Student: A tryptophan on one of the target's helices lies against the binder's third strand. What are these two proteins?

Tutor: The target is the pentacotripeptide-repeat region of a PRORP domain-containing protein from Acer, and its partner is a 68-residue minibinder. All structures here are models, and every verdict on binding is a prediction from a modelled interface, with nothing measured.

Student: So we begin with these sequences.

Target: MTEKGLIPETNSYTSLIAGFSRIGEMKKAWKLFNEMQWRGCSPNAVTYTCVIDGFCKLQLMDIARSLVDEMNRNNITPDVVTYNTLMAWYQRLGDFEKAHNLFIEMKKSGILPDDIICRTLGLHAGENN

Starting binder: NNDSGTTYKILLIKVKKGDVSKKAIEVVASGLTEEQAGKLDKILYAAIDELYDEEFDNIMFVAMEEEN

Here is the predicted structure of the unmutated complex.
Amino acid sequence: MTEKGLIPETNSYTSLIAGFSRIGEMKKAWKLFNEMQWRGCSPNAVTYTCVIDGFCKLQLMDIARSLVDEMNRNNITPDVVTYNTLMAWYQRLGDFEKAHNLFIEMKKSGILPDDIICRTLGLHAGENN
Amino acid sequence: NNDSGTTYKILLIKVKKGDVSKKAIEVVASGLTEEQAGKLDKILYAAIDELYDEEFDNIMFVAMEEEN
């Protein structure tokens, strides 16, 4: 039995990445995220959302933000929950300008947050823009 | 800087699980093209299993765009 071909299945990578990200083992999640790309297995929206959420939990917000930009460059639409999570973390950390800019980006991308979620997150500065 | 083609940096990030306020972040390469960053990231990734630090339990290399 040989394993030289490897089994580059997006679902298998994503399941492991989600598990490690959930428990805060981002070194492992990030290693697998890079490994899958190196092997030609493209991350999908679920894969990206898992690592983005993991970085947000570690308060590595510049990295999480850059991954959202990478998703958009690759024509992979970020999850509405991912955008709302980033905005919530920016607000919690007092980075209101970044939260506002992200809200504008959601609207330009055609992703509309629920009114209730926006009000719960306190996104008042960008409402009339 | 009118010639500001997008440049990339590679960060070495160390974070302690359970105390996310405790981070060590170091730029290990900068001024890279996207192609250079991708190649260097892959080389650094191959060595990642040799890195450890008893104080930090999440150790990662991350490539990202530089801000102007």
């Amino acid at each position: 039995m040989t394993e030289k071909g490897l089994i580059p299945e997006t679902n298998s990578y994503t399941s492991l990445i989600a598990g490690f990200s959930r428990i805060g083992e981002m070194k492992k999640a990030w290693k697998l995220f890079n490994e899958m790309q190196w092997r030609g297995c493209s991350p999908n929206a679920v894969t990206y959302t898992c690592v983005i959420d993991g970085f947000c939990k570690l308060q590595l917000m510049d990295i999480a933000r850059s991954l959202v930009d990478e998703m958009n460059r690759n024509n992979i639409t970020p999850d509405v929950v991912t955008y709302n999570t980033l905005m919530a973390w920016y607000q919690r950390l007092g980075d209101f300008e970044k939260a506002h800019n992200l809200f504008i980006e959601m609207k330009k991308s055609g992703i509309l947050p629920d009114d209730i979620i926006c009000r719960t997150l306190g996104l008042h500065a960008g409402e009339n823009n | 800087n009118n010639d500001s083609g997008t440049t990339y940096k590679i960060l070495l990030i160390k974070v302690k699980k359970g105390d996310v306020s405790k981070k060590a972040i170091e730029v290990v390469a900068s001024g890279l093209t996207e192609e250079q960053a991708g190649k260097l990231d892959k080389i650094l990734y191959a060595a990642i299993d040799e890195l450890y630090d008893e104080e930090f339990d999440n150790i990662m290399f991350v490539a990202m765009e530089e801000e102007n």

That tryptophan is the target's W30, and the starting binder is the working design against which each variant is compared. What does Y45->D do in the binder's helix? The tyrosine rests on the target's K31 and hydrogen-bonds to its backbone and to E35.

Tutor: Computed binding hardly moves. Aspartate forms a salt bridge and a backbone hydrogen bond with K31 and touches the target's W38, perhaps offsetting the lost ring. The working design keeps tyrosine.

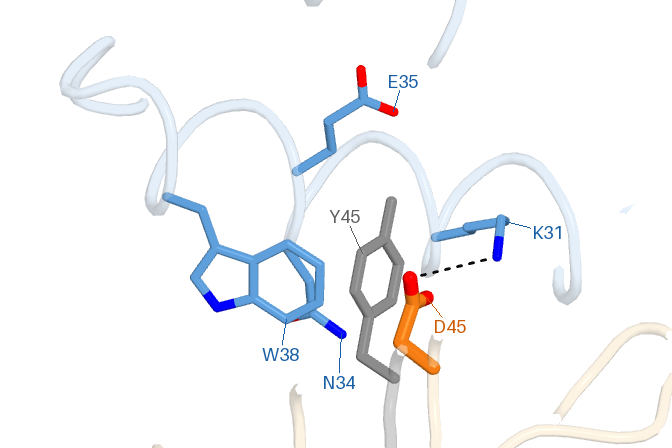
Y45->D beside target K31, N34, E35 and W38, with the old side chain gray, the new one orange and target residues blue. Throughout, dashed lines are the polar contacts of just the one model drawn; the description keeps to bonds found in a majority of the models.

Student: On the third strand, the binder's E65 only grazes the target's R73. What about E65->F?

Tutor: The variant is predicted to bind far more weakly, and it has no reliable docked position. A bulky ring may fit poorly beside that charged arginine.

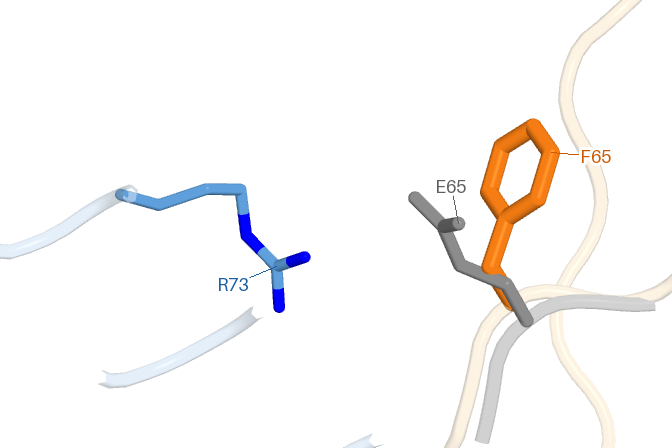
E65->F overlaid on the earlier design's pose, near target R73.

Student: Does D41->E matter? This helix aspartate just brushes the target's N34.

Tutor: It is predicted to be harmless, with no clear benefit, so aspartate stays. Glutamate reaches the target's W30, N34 and W38, apparently too lightly to matter, while the binder's Y45 gains a hydrogen bond to W30.

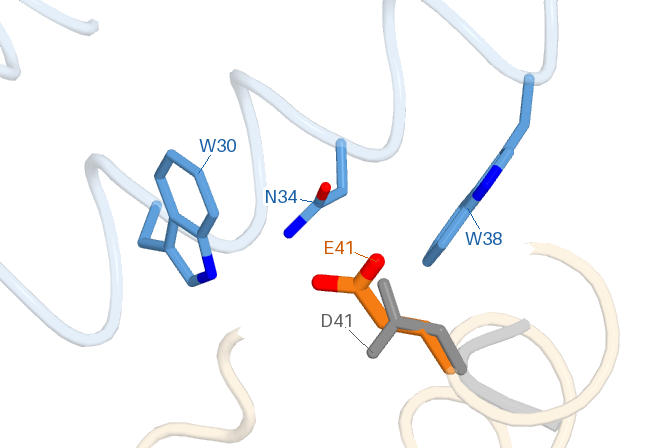
D41->E near target W30, N34 and W38.

Student: V62->I enlarges a third-strand residue lying against the target's W30 and I63.

Tutor: Predicted affinity holds level, and valine remains. Isoleucine adds the target's F55, and the binder's K17 gains a hydrogen bond to the target's I23 backbone. Either branched hydrocarbon seems to suit this nonpolar patch.

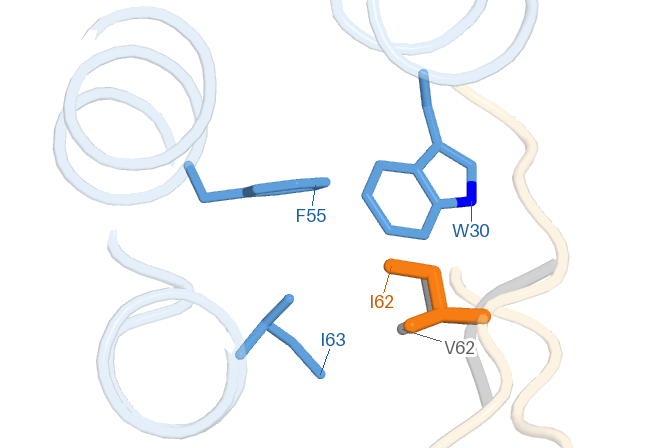
V62->I with target W30, F55 and I63.

Student: The helix residue D49 forms a salt bridge with the target's K31. How does D49->E fare?

Tutor: About equally well in the prediction, so it is not adopted. Glutamate keeps the bridge and also lies along the lysine, suggesting that either acid can reach it.

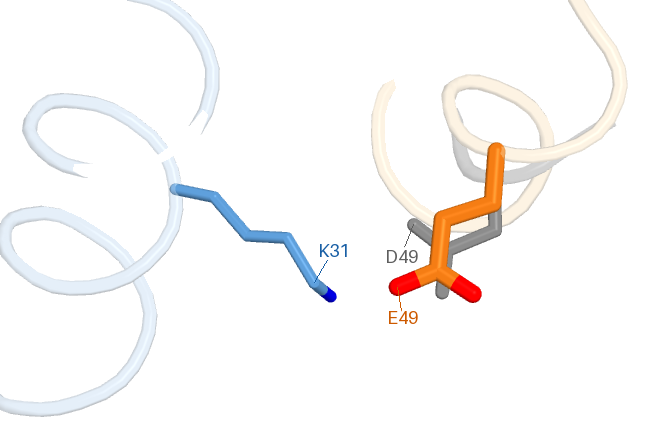
D49->E beside target K31.

Student: What happens with I59->M, where the third-strand isoleucine has only glancing contact with the target's K27?

Tutor: Computed binding goes down sharply, and the model cannot place the binder with confidence. So faint a contact doesn't explain that. Isoleucine's branched shape may support the strand or the fold.

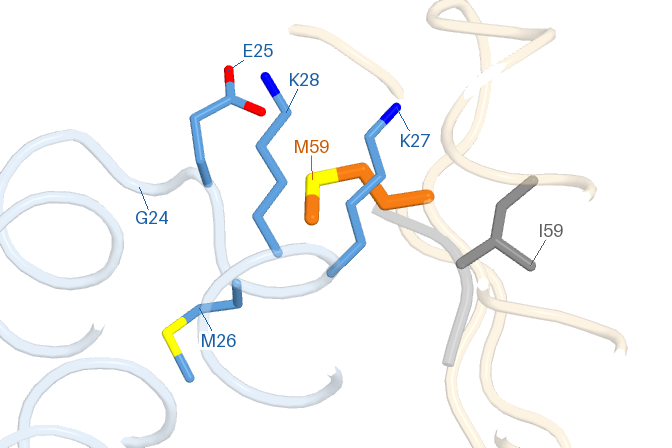
I59->M on the earlier design's pose, with target G24, E25, M26, K27 and K28.

Student: And I59->E, at the same position by the target's K27?

Tutor: It is expected to hurt badly, again leaving the pose uncertain. With both a nonpolar and a charged replacement faring poorly, a structural need for isoleucine's shape is plausible.

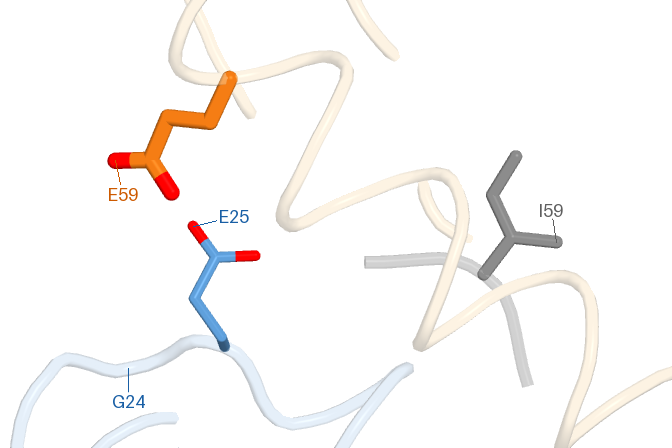
I59->E on the earlier design's pose, near target G24 and E25.

Student: In the second strand, the binder's K23 leans on the target's L60. What does K23->V give?

Tutor: A steep fall in predicted affinity, with no dependable model of the complex. Lysine's long carbon chain may cover the leucine in a way that short valine cannot.

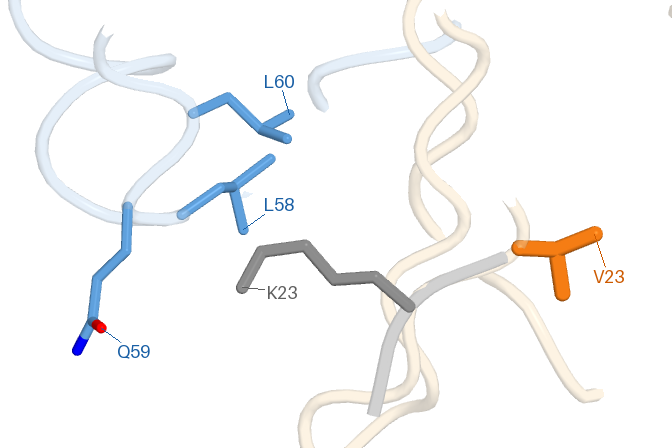
K23->V on the earlier design's pose, with target L58, Q59 and L60.

Student: D49->M puts a neutral side chain in place of the acid paired with the target's K31.

Tutor: That is predicted to be very harmful, and no convincing pose emerges. Since glutamate is tolerated here, the missing negative charge is the likely cause.

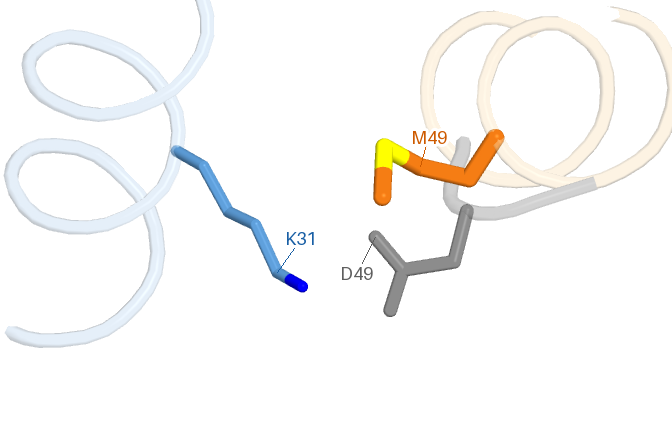
D49->M on the earlier design's pose, beside target K31.

Student: The binder's M60, on the third strand, nestles among the target's M26, K27, W30 and F55. What about M60->R?

Tutor: Computed binding goes down a long way, and the docking becomes unreliable. Arginine would put a positive charge into a largely nonpolar pocket beside a lysine, which is probably costly.

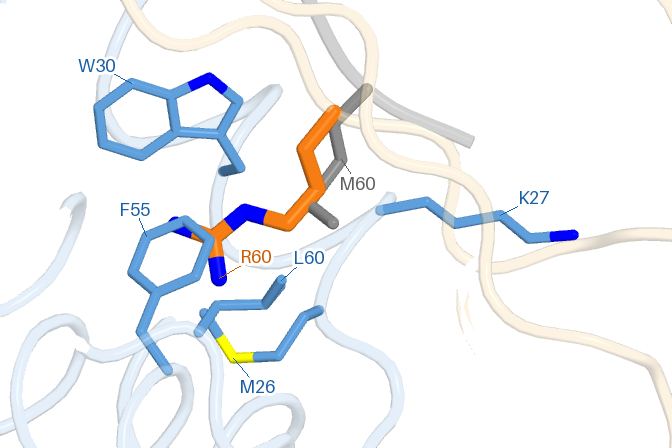
M60->R on the earlier design's pose, among target M26, K27, W30, F55 and L60.

Student: On that strand, N58 hydrogen-bonds to the backbone of the target's G24, M26 and K27, and also rests against M26. How does N58->V compare?

Tutor: The variant is predicted to bind more weakly. Valine merely skims the target's L58, and its side chain cannot form hydrogen bonds, which likely accounts for the loss.

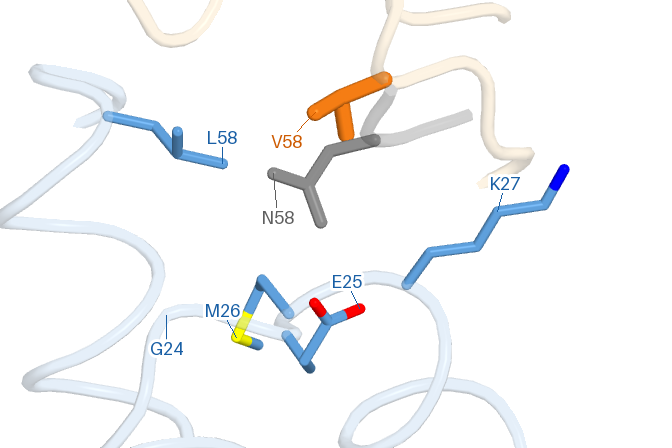
N58->V with target G24, E25, M26, K27 and L58.

Student: E65->G removes the side chain that grazes the target's R73.

Tutor: Predicted affinity is essentially unchanged, and glutamate is retained. Glycine makes no lasting contact. Elsewhere, the binder's K23 and N58 pick up the target's L58, while its K17 loses a salt bridge to the target's E25. The acid looks dispensable, so phenylalanine's trouble probably comes from the ring itself.

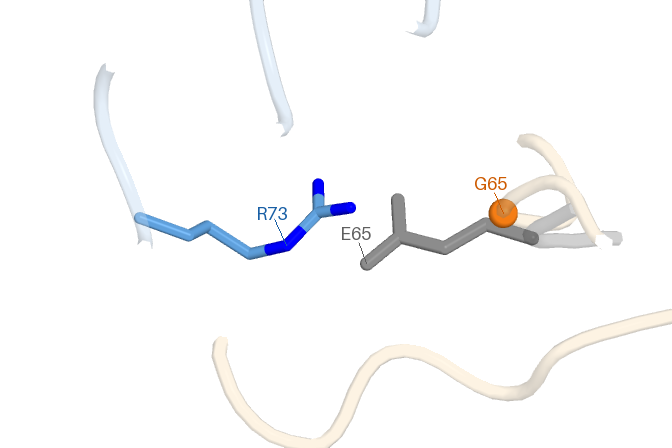
E65->G near target R73.

Student: What about N58->Q, lengthening the amide that bonds to the target's backbone at G24, M26 and K27?

Tutor: It is predicted to be helpful, and this variant becomes the working design. Glutamine keeps those hydrogen bonds and lies against the target's E25 as well as M26. The extra carbon may seat the amide more comfortably.

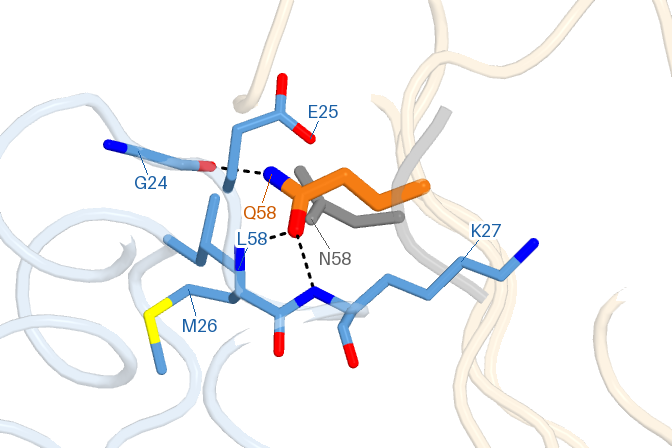
N58->Q with target G24, E25, M26, K27 and L58.

Student: The binder's G38, in the helix, has no persistent contact with the target. Does G38->T change anything?

Tutor: Computed binding stays about where it is. Threonine finds no steady partner either, which may be why, and glycine stays.

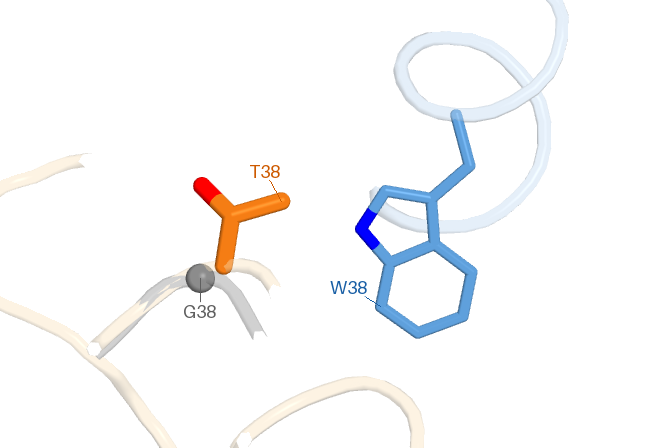
G38->T near target W38.

Student: M60->W swaps in an aromatic ring where methionine meets the target's M26, K27, W30 and F55.

Tutor: The substitution is predicted to be harmless but no improvement, so methionine remains. Tryptophan touches the same residues, while the binder's Q58 gains packing against the target's K27 and its V20 loses the target's L58. The pocket seems to accept bulk more readily than positive charge.

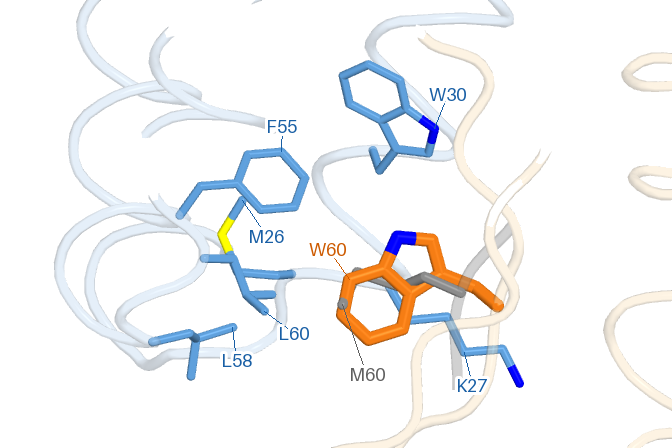
M60->W among target M26, K27, W30, F55, L58 and L60.

Student: Next door, F61 makes a backbone hydrogen bond to the target's W30. What does F61->W do?

Tutor: Predicted affinity falls steeply. The hydrogen bond survives, so the contacts offer no explanation. The larger ring might disturb the binder's own packing.

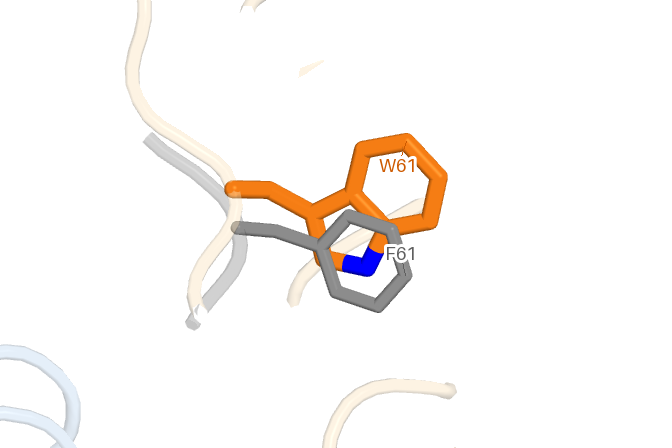
F61->W, with no target residue close enough to be drawn.

Student: Back in the helix, how about D41->M, replacing the aspartate that brushes the target's N34?

Tutor: This variant is predicted to bind more tightly and takes over as the working design. Methionine only lightly touches the target's N34 and W38. The binder's K23 gains a hydrogen bond to the target's L58 backbone, and Q58 loses its packing against E25. These shifts hardly explain the gain, but since glutamate makes no difference, shedding the charge near a tryptophan may help.

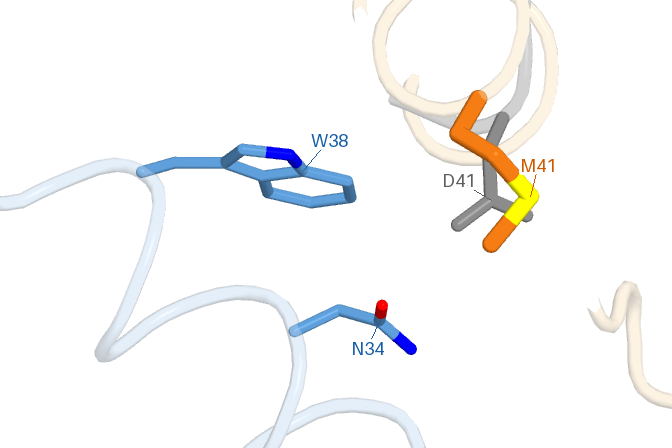
D41->M near target N34 and W38.

Student: The neighbouring K42 lies against the target's W38. Is K42->R any different?

Tutor: It is expected neither to help nor to hurt, and lysine is kept. Arginine stays on W38 and adds a hydrogen bond to its backbone. Either long, positive side chain probably suits the ring.

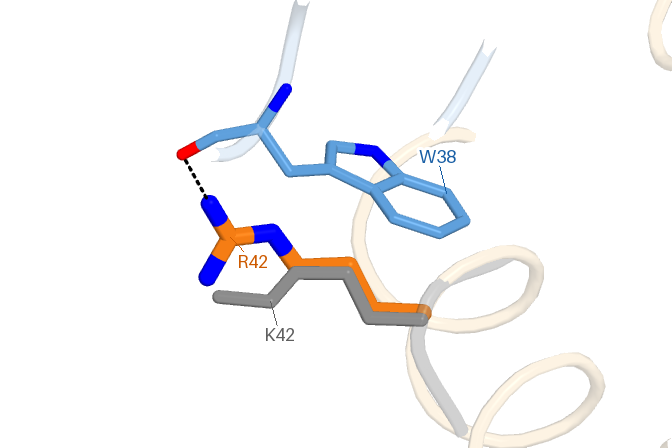
K42->R beside target W38.

Student: K17->L alters a binder loop residue that touches the target's G24 and forms a salt bridge with E25.

Tutor: Computed binding is much the same, so the working design stands. Leucine keeps the G24 contact and gives up the bridge, while the binder's Q58 regains its packing against E25. That bridge seems to contribute little.

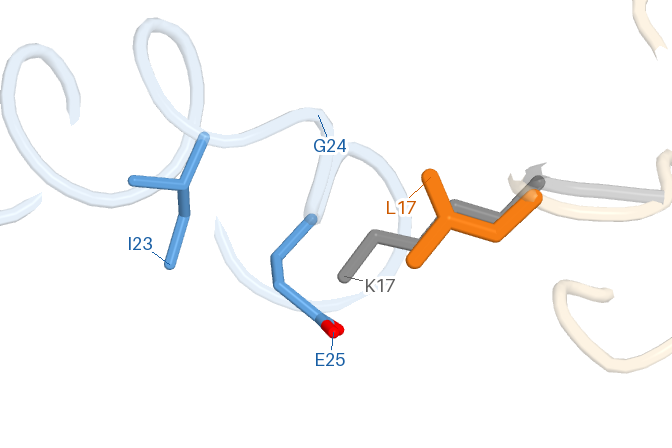
K17->L with target I23, G24 and E25.

Student: Which design comes out best overall?

Tutor: The one carrying N58->Q and D41->M. It is predicted to bind far more tightly than the starting binder, and its interface is modelled with confidence.

Final binder: NNDSGTTYKILLIKVKKGDVSKKAIEVVASGLTEEQAGKLMKILYAAIDELYDEEFDQIMFVAMEEEN

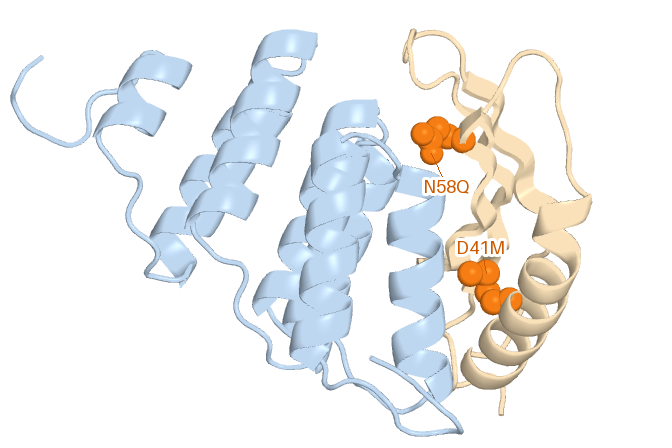
The whole final complex, with the target pale blue, the binder pale orange and side chains that differ from the start as orange spheres.

Student: So what does this target want from a binder?

Tutor: The predictions favor a third strand that meets both polar and nonpolar needs. Binder position 58 does best with an amide, preferably glutamine, bonding to the target's backbone at G24, M26 and K27. Positions 60 and 62 need nonpolar side chains against the target's W30 and F55: methionine or tryptophan at 60, valine or isoleucine at 62.

In the binder's helix, they favor an acid at 49 for the target's K31, lysine or arginine at 42 for W38, and methionine over an acid at 41. The binder's K23 joins I13, V15 and V20 in covering the target's L58 to L60, though of these only K23 is varied here.

The predictions argue against valine at 23 or 58, methionine at 49, arginine at 60 and phenylalanine at 65. They also favor leaving I59 and F61 alone, although those side chains have little direct contact with the target.